# An antibody Fv against a bacterial toxin 50 domain

The target is a bacterial toxin 50 domain-containing protein, possibly just one domain of it. The site consists mainly of a helix and nearby loops.

Target sequence: MDRKGGETVVGHALQKHAGRNPDIWGKVKGGPDQINQMALKHLQEILDAPGEFHRVKNPRGIEFLEKKLSDGRGVRLNLDGTFKGFIDQ

Starting Fv: VH: QVQLQESGGGLVNLGGSMTLSCVASGFWFMYSPMSWVRQTPEKTLELVAAIDPFGGDTYYPDTLKGRVTISRDNAKKTLYLQMSSLNFEDTALYYCARDKLAEDSLSYWGQGTTVTVSS VL: DIELTQSPPSLPVSLGDQVSISCRSSQSLLNSDGNNLLHWYLQKPGQSPKLVIYKASNRASGVPDRFSGSGSGTDFTLKISRVAAEDLGLYFCSQSLQYPFTFGSGTKLEIK

Co-folded model of the target and the binder:
């Protein structure tokens, strides 16, 4: 997975979403490796949780898979299952 | 249902090489850290190698560095362990295990594949 | 490496007994989040290890409530309140605070 300044794409996404919605994601802390691990933990939890992915389109017509939990956390994947971003409404 | 199935064990000569495989199903393999753990004939458990879900970062105990390599093929949902320069201390039952981060543990283990080093 | 000292090495029992297994760590297993990264596994005869307790005191999915874990820092205990036949086997404690993850030497729970 690509890294930017020692952060993975997933770690970078968590930092952005936790900055806006710390009540949903918790506060991020530590260096890039710790942030990356926190982000992977969230992702794995969302993927393991009960519930189904739903196919969605963005305004450009590009399709994604989305899964949202009742706790406000969610994830968007590309159709091949690669990570696109977190969702928090 | 999480399933992990190891293969590739068997009898190998002292100083030889072999590759173990572990096929996974029932979870998102691509996003799971994975490990190889071995159990000696004395029943001692030892971490052999670990790999992050994206394949970039690996861990090896100092005593094994240079002669073991962990790798993964996410498209095939398969984990690998390559071992070389095998010695008698490598005789063990080799498990692959899934790291479940919500539990901070190696929460699921396969059935194992036996490696026996002989002269 | 973090050493885990497990006792007793063997624990002969009758079905229905209450038993305790001890695990002592060479250093604190408490992480910055306040979790003790100490886990318990059961390896039944002829089977692979299965997670019983994670983070010192949480039962893994499907584990009966007769299993409980306690302790903090360096001293940890697994308790089984009413041993059933399916509880027999080899128990290991393990830590995941730092690499390499390490394991106790095992406690064999068996019928006397």
């Amino acid at each position: 997975m690509d890294r930017k300044g020692g952060e993975t794409v997933v770690g970078h996404a968590l930092q952005k979403h936790a900055g806006r919605n710390p009540d949903i994601w918790g506060k991020v802390k530590g260096g890039p490796d710790q942030i990356n691990q926190m982000a992977l933990k969230h992702l794995q939890e969302i993927l393991d949780a009960p519930g189904e992915f739903h196919r969605v389109k963005n305004p450009r017509g590009i399709e994604f898979l989305e899964k949202k939990l009742s706790d406000g956390r969610g994830v968007r994947l590309n159709l091949d299952g690669t990570f696109k971003g977190f969702i928090d409404q | 249902q999480v399933q992990l199935q190891e293969s590739g064990g068997g009898l190998v000569n002292l100083g030889g090489s072999m590759t173990l495989s572990c096929v996974a199903s029932g979870f998102w393999f691509m996003y799971s850290p994975m490990s190889w753990v071995r159990q000696t004939p004395e029943k001692t458990l030892e971490l052999v190698a670990a790999i992050d879900p994206f394949g970039g970062d690996t861990y090896y105990p100092d005593t094994l560095k240079g002669r073991v390599t962990i790798s993964r093929d996410n498209a095939k949902k398969t984990l690998y362990l390559q071992m070389s320069s095998l010695n008698f201390e490598d005789t063990a039952l080799y498990y692959c295990a899934r790291d479940k981060l919500a539990e901070d543990s190696l929460s699921y283990w396969g059935q194992g594949t036996t490696v026996t080093v002989s002269s | 490496d973090i050493e885990l000292t497990q006792s007793p090495p063997s624990l002969p029992v009758s079905l229905g007994d209450q038993v305790s297994i001890s695990c002592r760590s060479s250093q604190s297993l408490l992480n910055s989040d306040g979790n003790n990264l100490l886990h318990w596994y059961l390896q039944k005869p002829g089977q692979s290890p299965k997670l019983v307790i994670y983070k010192a005191s949480n039962r893994a999915s499907g584990v009966p409530d007769r299993f409980s874990g306690s302790g903090s820092g360096t001293d940890f205990t697994l308790k089984i309140s009413r041993v059933a036949a399916e509880d027999l086997g080899l128990y290991f404690c393990s830590q995941s605070l730092q690499y390499p993850f390490t394991f106790g030497s095992g406690t064999k729970l068996e019928i006397k």

All structures and binding effects here come from computer prediction, not laboratory testing. Numbering is sequential along each chain. Each trial edits the template, the best design so far, and is compared with it.

## CDR-H1 and its neighbors

Trial 1. Is valine in place of heavy-chain Trp28 beneficial, detrimental or neutral?

Prediction: Detrimental. Tryptophan spans target Leu47, Phe53 and Leu77, whereas valine reaches only Leu47. A new hydrogen bond from heavy-chain Ser32 to target Gln44 apparently cannot compensate.

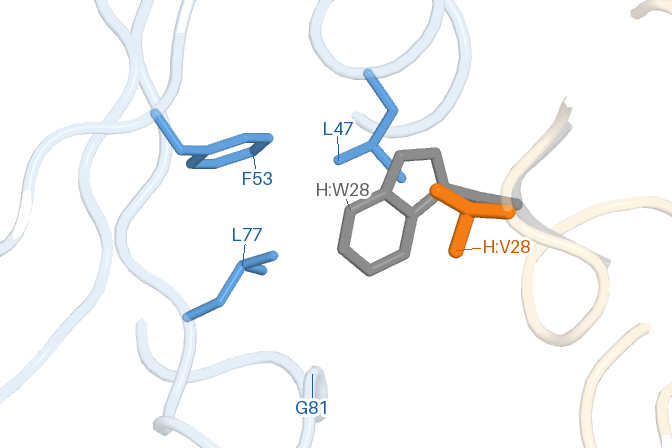
Heavy-chain Trp28 (old, gray) and valine (new, orange), with target Leu47, Phe53 and Leu77 (blue). The close-ups each come from a single predicted structure, whose polar contacts are dashed; the text goes by what most predictions agree on, which may be fewer bonds.

Trial 2. Do heavy-chain arginine in place of Tyr31, threonine in place of Ser32 and tyrosine in place of Phe54 affect binding?

Prediction: They seem to: binding weakens greatly. The template's Tyr31 lies against target Leu43 and Leu47, and its Phe54 against Met1 and Leu40. Arginine may suit those leucines poorly, but the variant cannot be placed reliably and no edit is isolated.

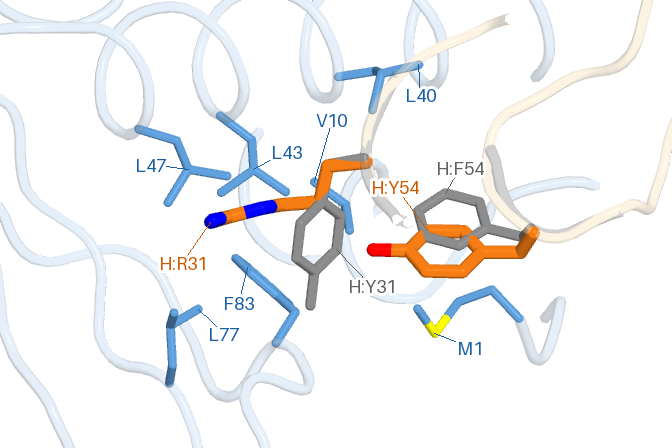
Heavy-chain Arg31 and Tyr54, laid onto the template's pose, near target Met1, Leu40, Leu43 and Leu47.

Trial 3. Do heavy-chain phenylalanine in place of Tyr31 and glutamate in place of Asp99 make a stronger binder or a weaker one?

Prediction: A weaker one. Phenylalanine keeps the leucine contacts but, lacking a hydroxyl, loses the hydrogen bonds to the backbone of target Gly81 and Phe83. That is the likelier cause, since Glu99 retains its backbone hydrogen bond to target Gln44.

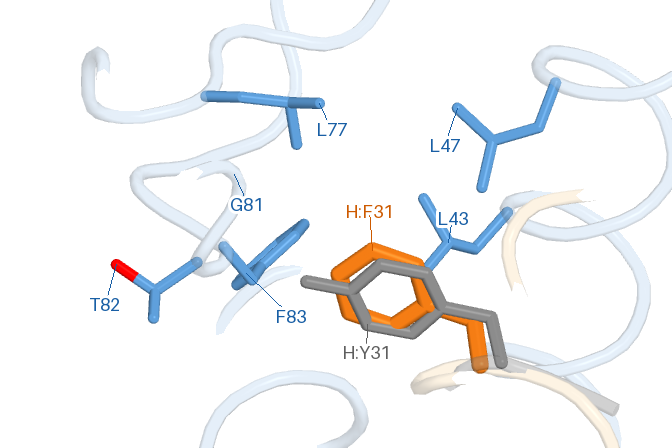
Phenylalanine replacing heavy-chain Tyr31, near target Leu43, Leu47, Gly81 and Phe83.

Trial 4. Which label fits glycine in place of heavy-chain Trp28: beneficial, detrimental or neutral?

Prediction: Strongly detrimental. Glycine only grazes target Leu47, although heavy-chain Ser32 again bonds to target Gln44. From tryptophan to valine to glycine, predicted binding falls with size, suggesting this hydrophobic patch needs covering.

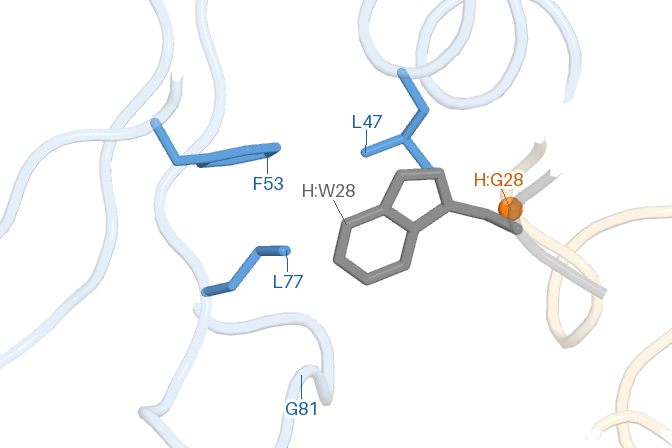
Glycine replacing heavy-chain Trp28, near target Leu47, Phe53 and Leu77.

Trial 5. Does glycine in place of heavy-chain Ser32 affect binding?

Prediction: It seems to: binding weakens sharply. The variant has no dependable pose. Serine only brushes target Gln44, so contacts do not explain this; glycine may loosen the loop.

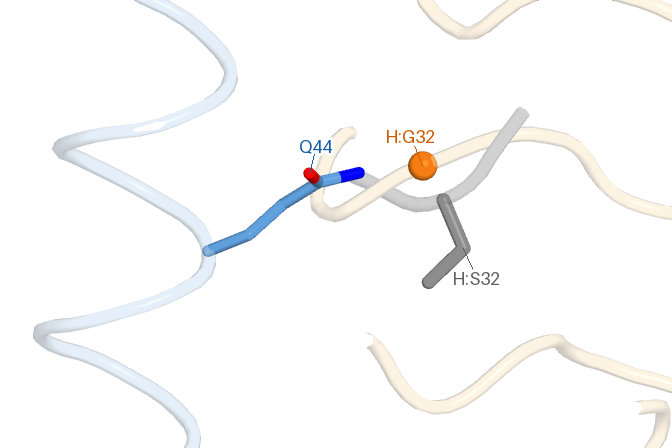
Glycine replacing heavy-chain Ser32, near target Gln44.

## CDR-H3 and the target helix

Trial 6. Does aspartate in place of heavy-chain Leu101 give a stronger binder or a weaker one?

Prediction: A much weaker one. Leucine rests on target Leu40, Lys41 and Gln44, and its backbone hydrogen-bonds to Gln44. With aspartate, the binding position becomes uncertain. Burying a charge here is probably costly, even beside a lysine.

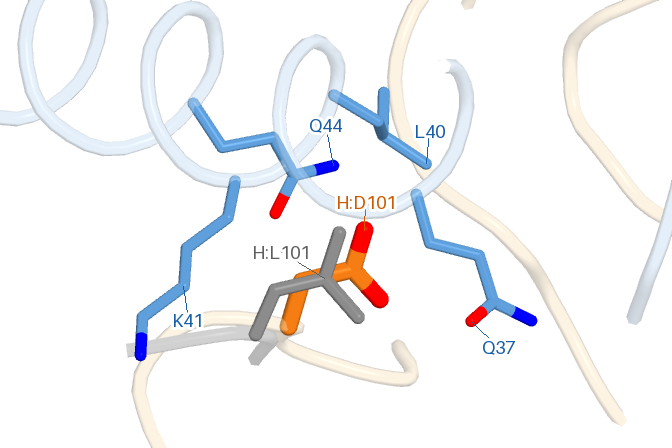
Aspartate replacing heavy-chain Leu101, near target Leu40, Lys41 and Gln44.

Trial 7. Is asparagine in place of heavy-chain Leu101 beneficial, detrimental or neutral?

Prediction: Strongly detrimental. Asparagine keeps the contacts with target Leu40 and Gln44 but loses Lys41. Heavy-chain Asp99 also loses its bond to Gln44, while heavy-chain Met30 gains contact with target Gly81. Even an uncharged polar group seems ill-suited here.

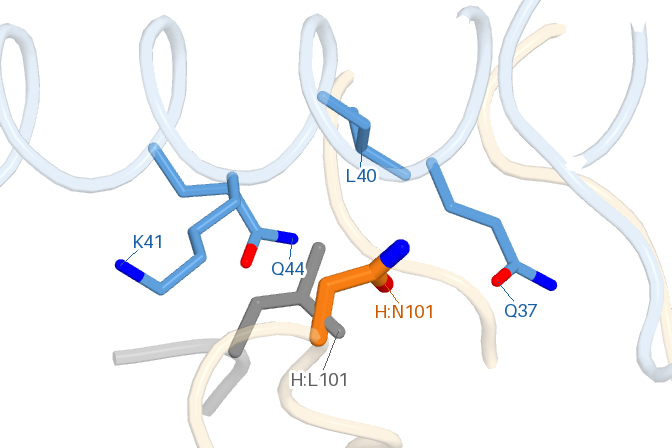
Asparagine replacing heavy-chain Leu101, near target Leu40, Lys41 and Gln44.

Trial 8. Do heavy-chain phenylalanine in place of Tyr31 and isoleucine in place of Leu101 affect binding?

Prediction: They seem to: binding weakens greatly. No reliable pose emerges. Phenylalanine cannot make tyrosine's hydrogen bonds, and isoleucine's earlier branch may fit the helix poorly, but their effects cannot be separated.

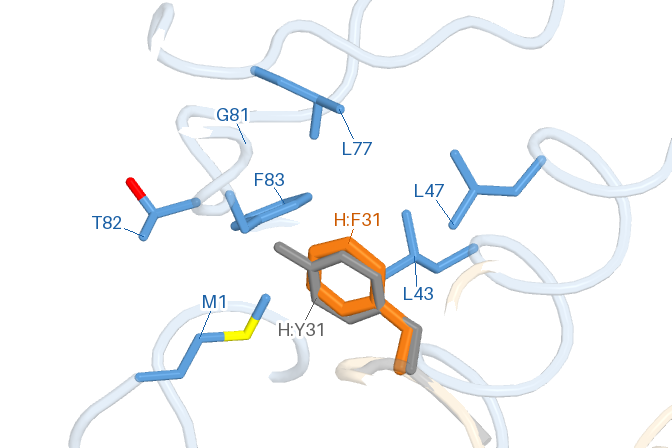
Phenylalanine replacing heavy-chain Tyr31, near target Leu43, Leu47 and Phe83.

Trial 9. Do heavy-chain tyrosine in place of Pro33 and serine in place of Asp99 make a stronger binder or a weaker one?

Prediction: A weaker one. Tyrosine packs against target Leu40, which proline only skims here, but position 99 loses its backbone bond to target Gln44. Either edit could have shifted the loops.

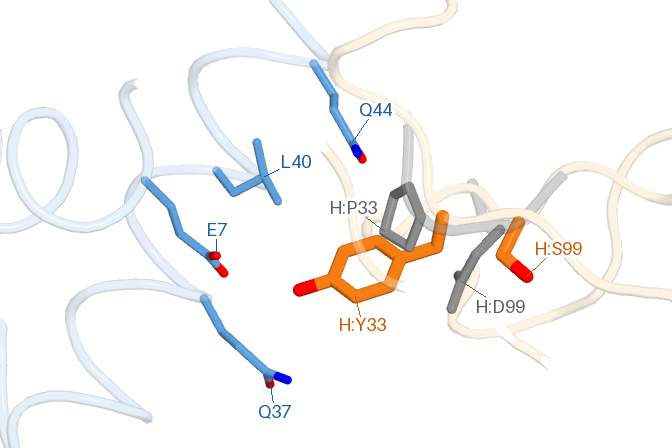
Heavy-chain Tyr33 and Ser99 replacing proline and aspartate, near target Leu40 and Gln44.

## Along the helix and its flanks

Trial 10. Is tyrosine in place of light-chain Ser32 beneficial, detrimental or neutral?

Prediction: Neutral. This CDR-L1 serine makes no lasting contact, and tyrosine merely grazes target Gln34. Heavy-chain Met30 gains contact with target Gly81, without evident benefit. The starting design remains the template.

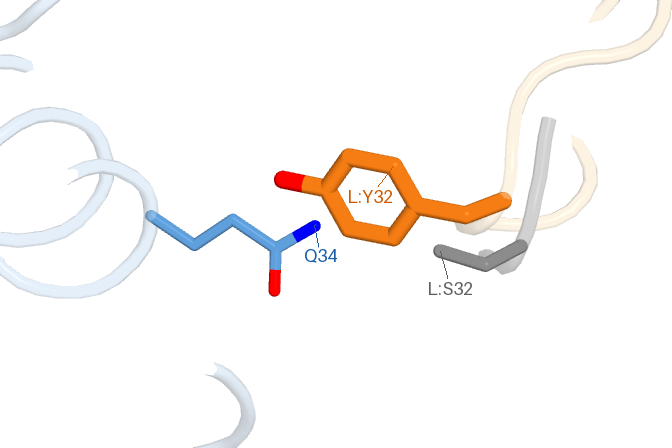
Tyrosine replacing light-chain Ser32, near target Gln34.

Trial 11. Does serine in place of heavy-chain Ala102 affect binding?

Prediction: It seems to: binding improves. Both residues lie against target Glu45. A hydroxyl may suit that charged neighbor better, though no new hydrogen bond appears. Ser102 joins the template.

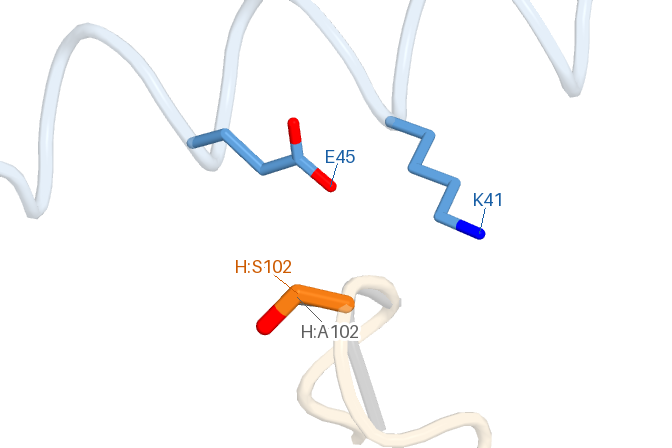
Serine replacing heavy-chain Ala102, near target Lys41 and Glu45.

Trial 12. Do heavy-chain leucine in place of Asp99 and alanine in place of Ser102 make a stronger binder or a weaker one?

Prediction: Neither; it binds about equally. The contacts with target Gln44 and Glu45 persist. Leucine may offset the loss of serine, and the backbone bond at 99 evidently needs no acidic side chain. The template stays unchanged.

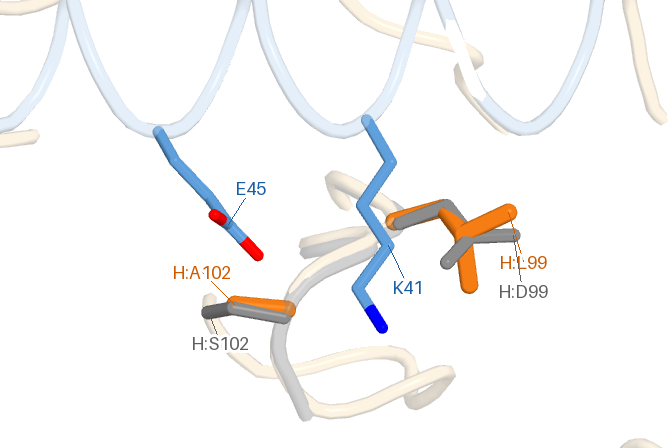
Heavy-chain Leu99 and Ala102 replacing aspartate and serine, near target Lys41 and Glu45.

Trial 13. Are heavy-chain tryptophan in place of Tyr31, methionine in place of Asp99 and threonine in place of Lys100 beneficial, detrimental or neutral?

Prediction: Beneficial. Tryptophan keeps target Leu43 and Leu47, adds packing against Val10, Leu40, Thr82 and Phe83, and retains the hydrogen bond to Gly81 but not Phe83. Met99 preserves the backbone bond to target Gln44, which position 100 still only brushes. Heavy-chain Met30 gains target Gly81, while heavy-chain Pro33 loses Leu40. The larger ring plausibly helps, though it is never tested alone. All three edits join the template.

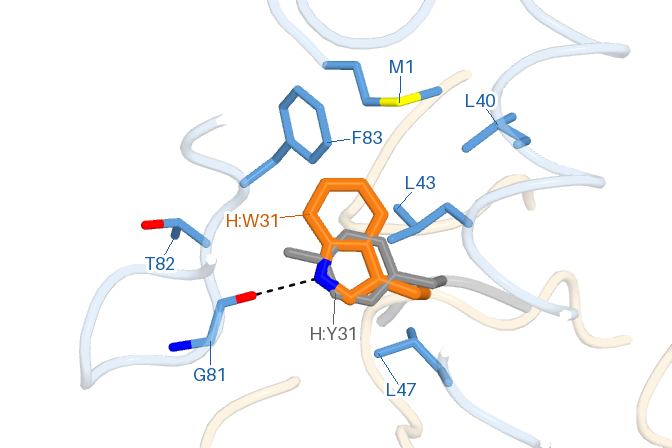
Tryptophan replacing heavy-chain Tyr31, near target Leu40, Leu43, Leu47, Gly81 and Phe83.

## CDR-H2 and its surroundings

Trial 14. Do arginine in place of heavy-chain Pro53 and alanine in place of light-chain Lys55 affect binding?

Prediction: They seem to: binding weakens sharply. The variant cannot be positioned with confidence. Alanine removes a like charge near target Lys41, which ought to help, so suspicion falls on arginine displacing proline from target Leu40. Neither edit is isolated.

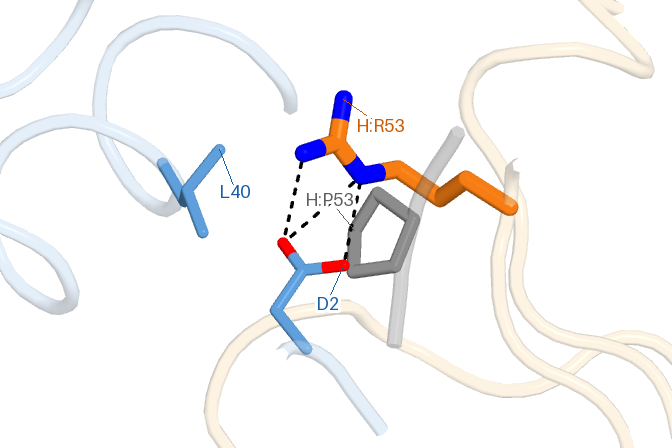
Arginine replacing heavy-chain Pro53, near target Asp2 and Leu40.

Trial 15. Do heavy-chain aspartate in place of Gly56 and glycine in place of Asp57 make a stronger binder or a weaker one?

Prediction: A stronger binder. Position 57 gives up its salt bridge to target Arg3, and heavy-chain Asp52 forms one instead. Position 56, previously without steady contact, pairs backbone to backbone with target Lys4, as heavy-chain Thr58 now does with Asp2. Heavy-chain Tyr59 packs against target Met1. The swap seems to let the loop align with the target's N-terminus, and both edits are kept.

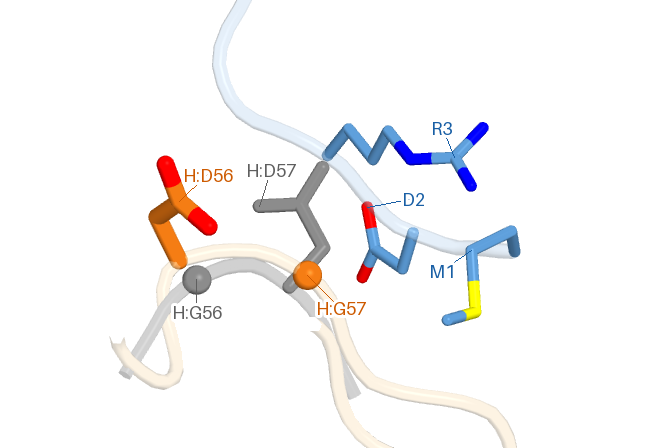
Heavy-chain Asp56 and Gly57 replacing glycine and aspartate, near target Met1, Asp2 and Arg3.

## The whole interface

The best design overall carries heavy-chain Trp31, Asp56, Gly57, Met99, Thr100 and Ser102. It is predicted to bind far better than the starting Fv, with a confidently modelled interface.

Final Fv: VH: QVQLQESGGGLVNLGGSMTLSCVASGFWFMWSPMSWVRQTPEKTLELVAAIDPFGDGTYYPDTLKGRVTISRDNAKKTLYLQMSSLNFEDTALYYCARMTLSEDSLSYWGQGTTVTVSS VL: DIELTQSPPSLPVSLGDQVSISCRSSQSLLNSDGNNLLHWYLQKPGQSPKLVIYKASNRASGVPDRFSGSGSGTDFTLKISRVAAEDLGLYFCSQSLQYPFTFGSGTKLEIK

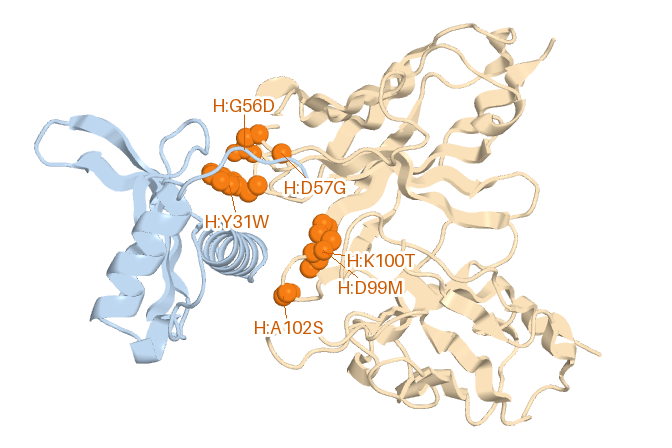
The final complex, with the target pale blue, the binder pale orange and changed side chains as orange spheres.

The predictions favor large aromatics at heavy-chain 28 and 31, covering the hydrophobic patch around target Leu47, with position 31 also donating a hydrogen bond to the Gly81 backbone. Along the helix, they favor heavy-chain Leu101 against target Leu40 and Lys41, backbone bonds to Gln44, a small polar side chain at 102 beside Glu45, and heavy-chain Arg98's salt bridge to Asp48. At the target's N-terminus, they favor backbone pairing with CDR-H2 and an aspartate facing Arg3.

In the heavy chain, they disfavor small residues at 28, glycine at 32 and polar residues at 101. Phenylalanine at 31 and arginine at 31 or 53 also look risky, though they appear only alongside other edits.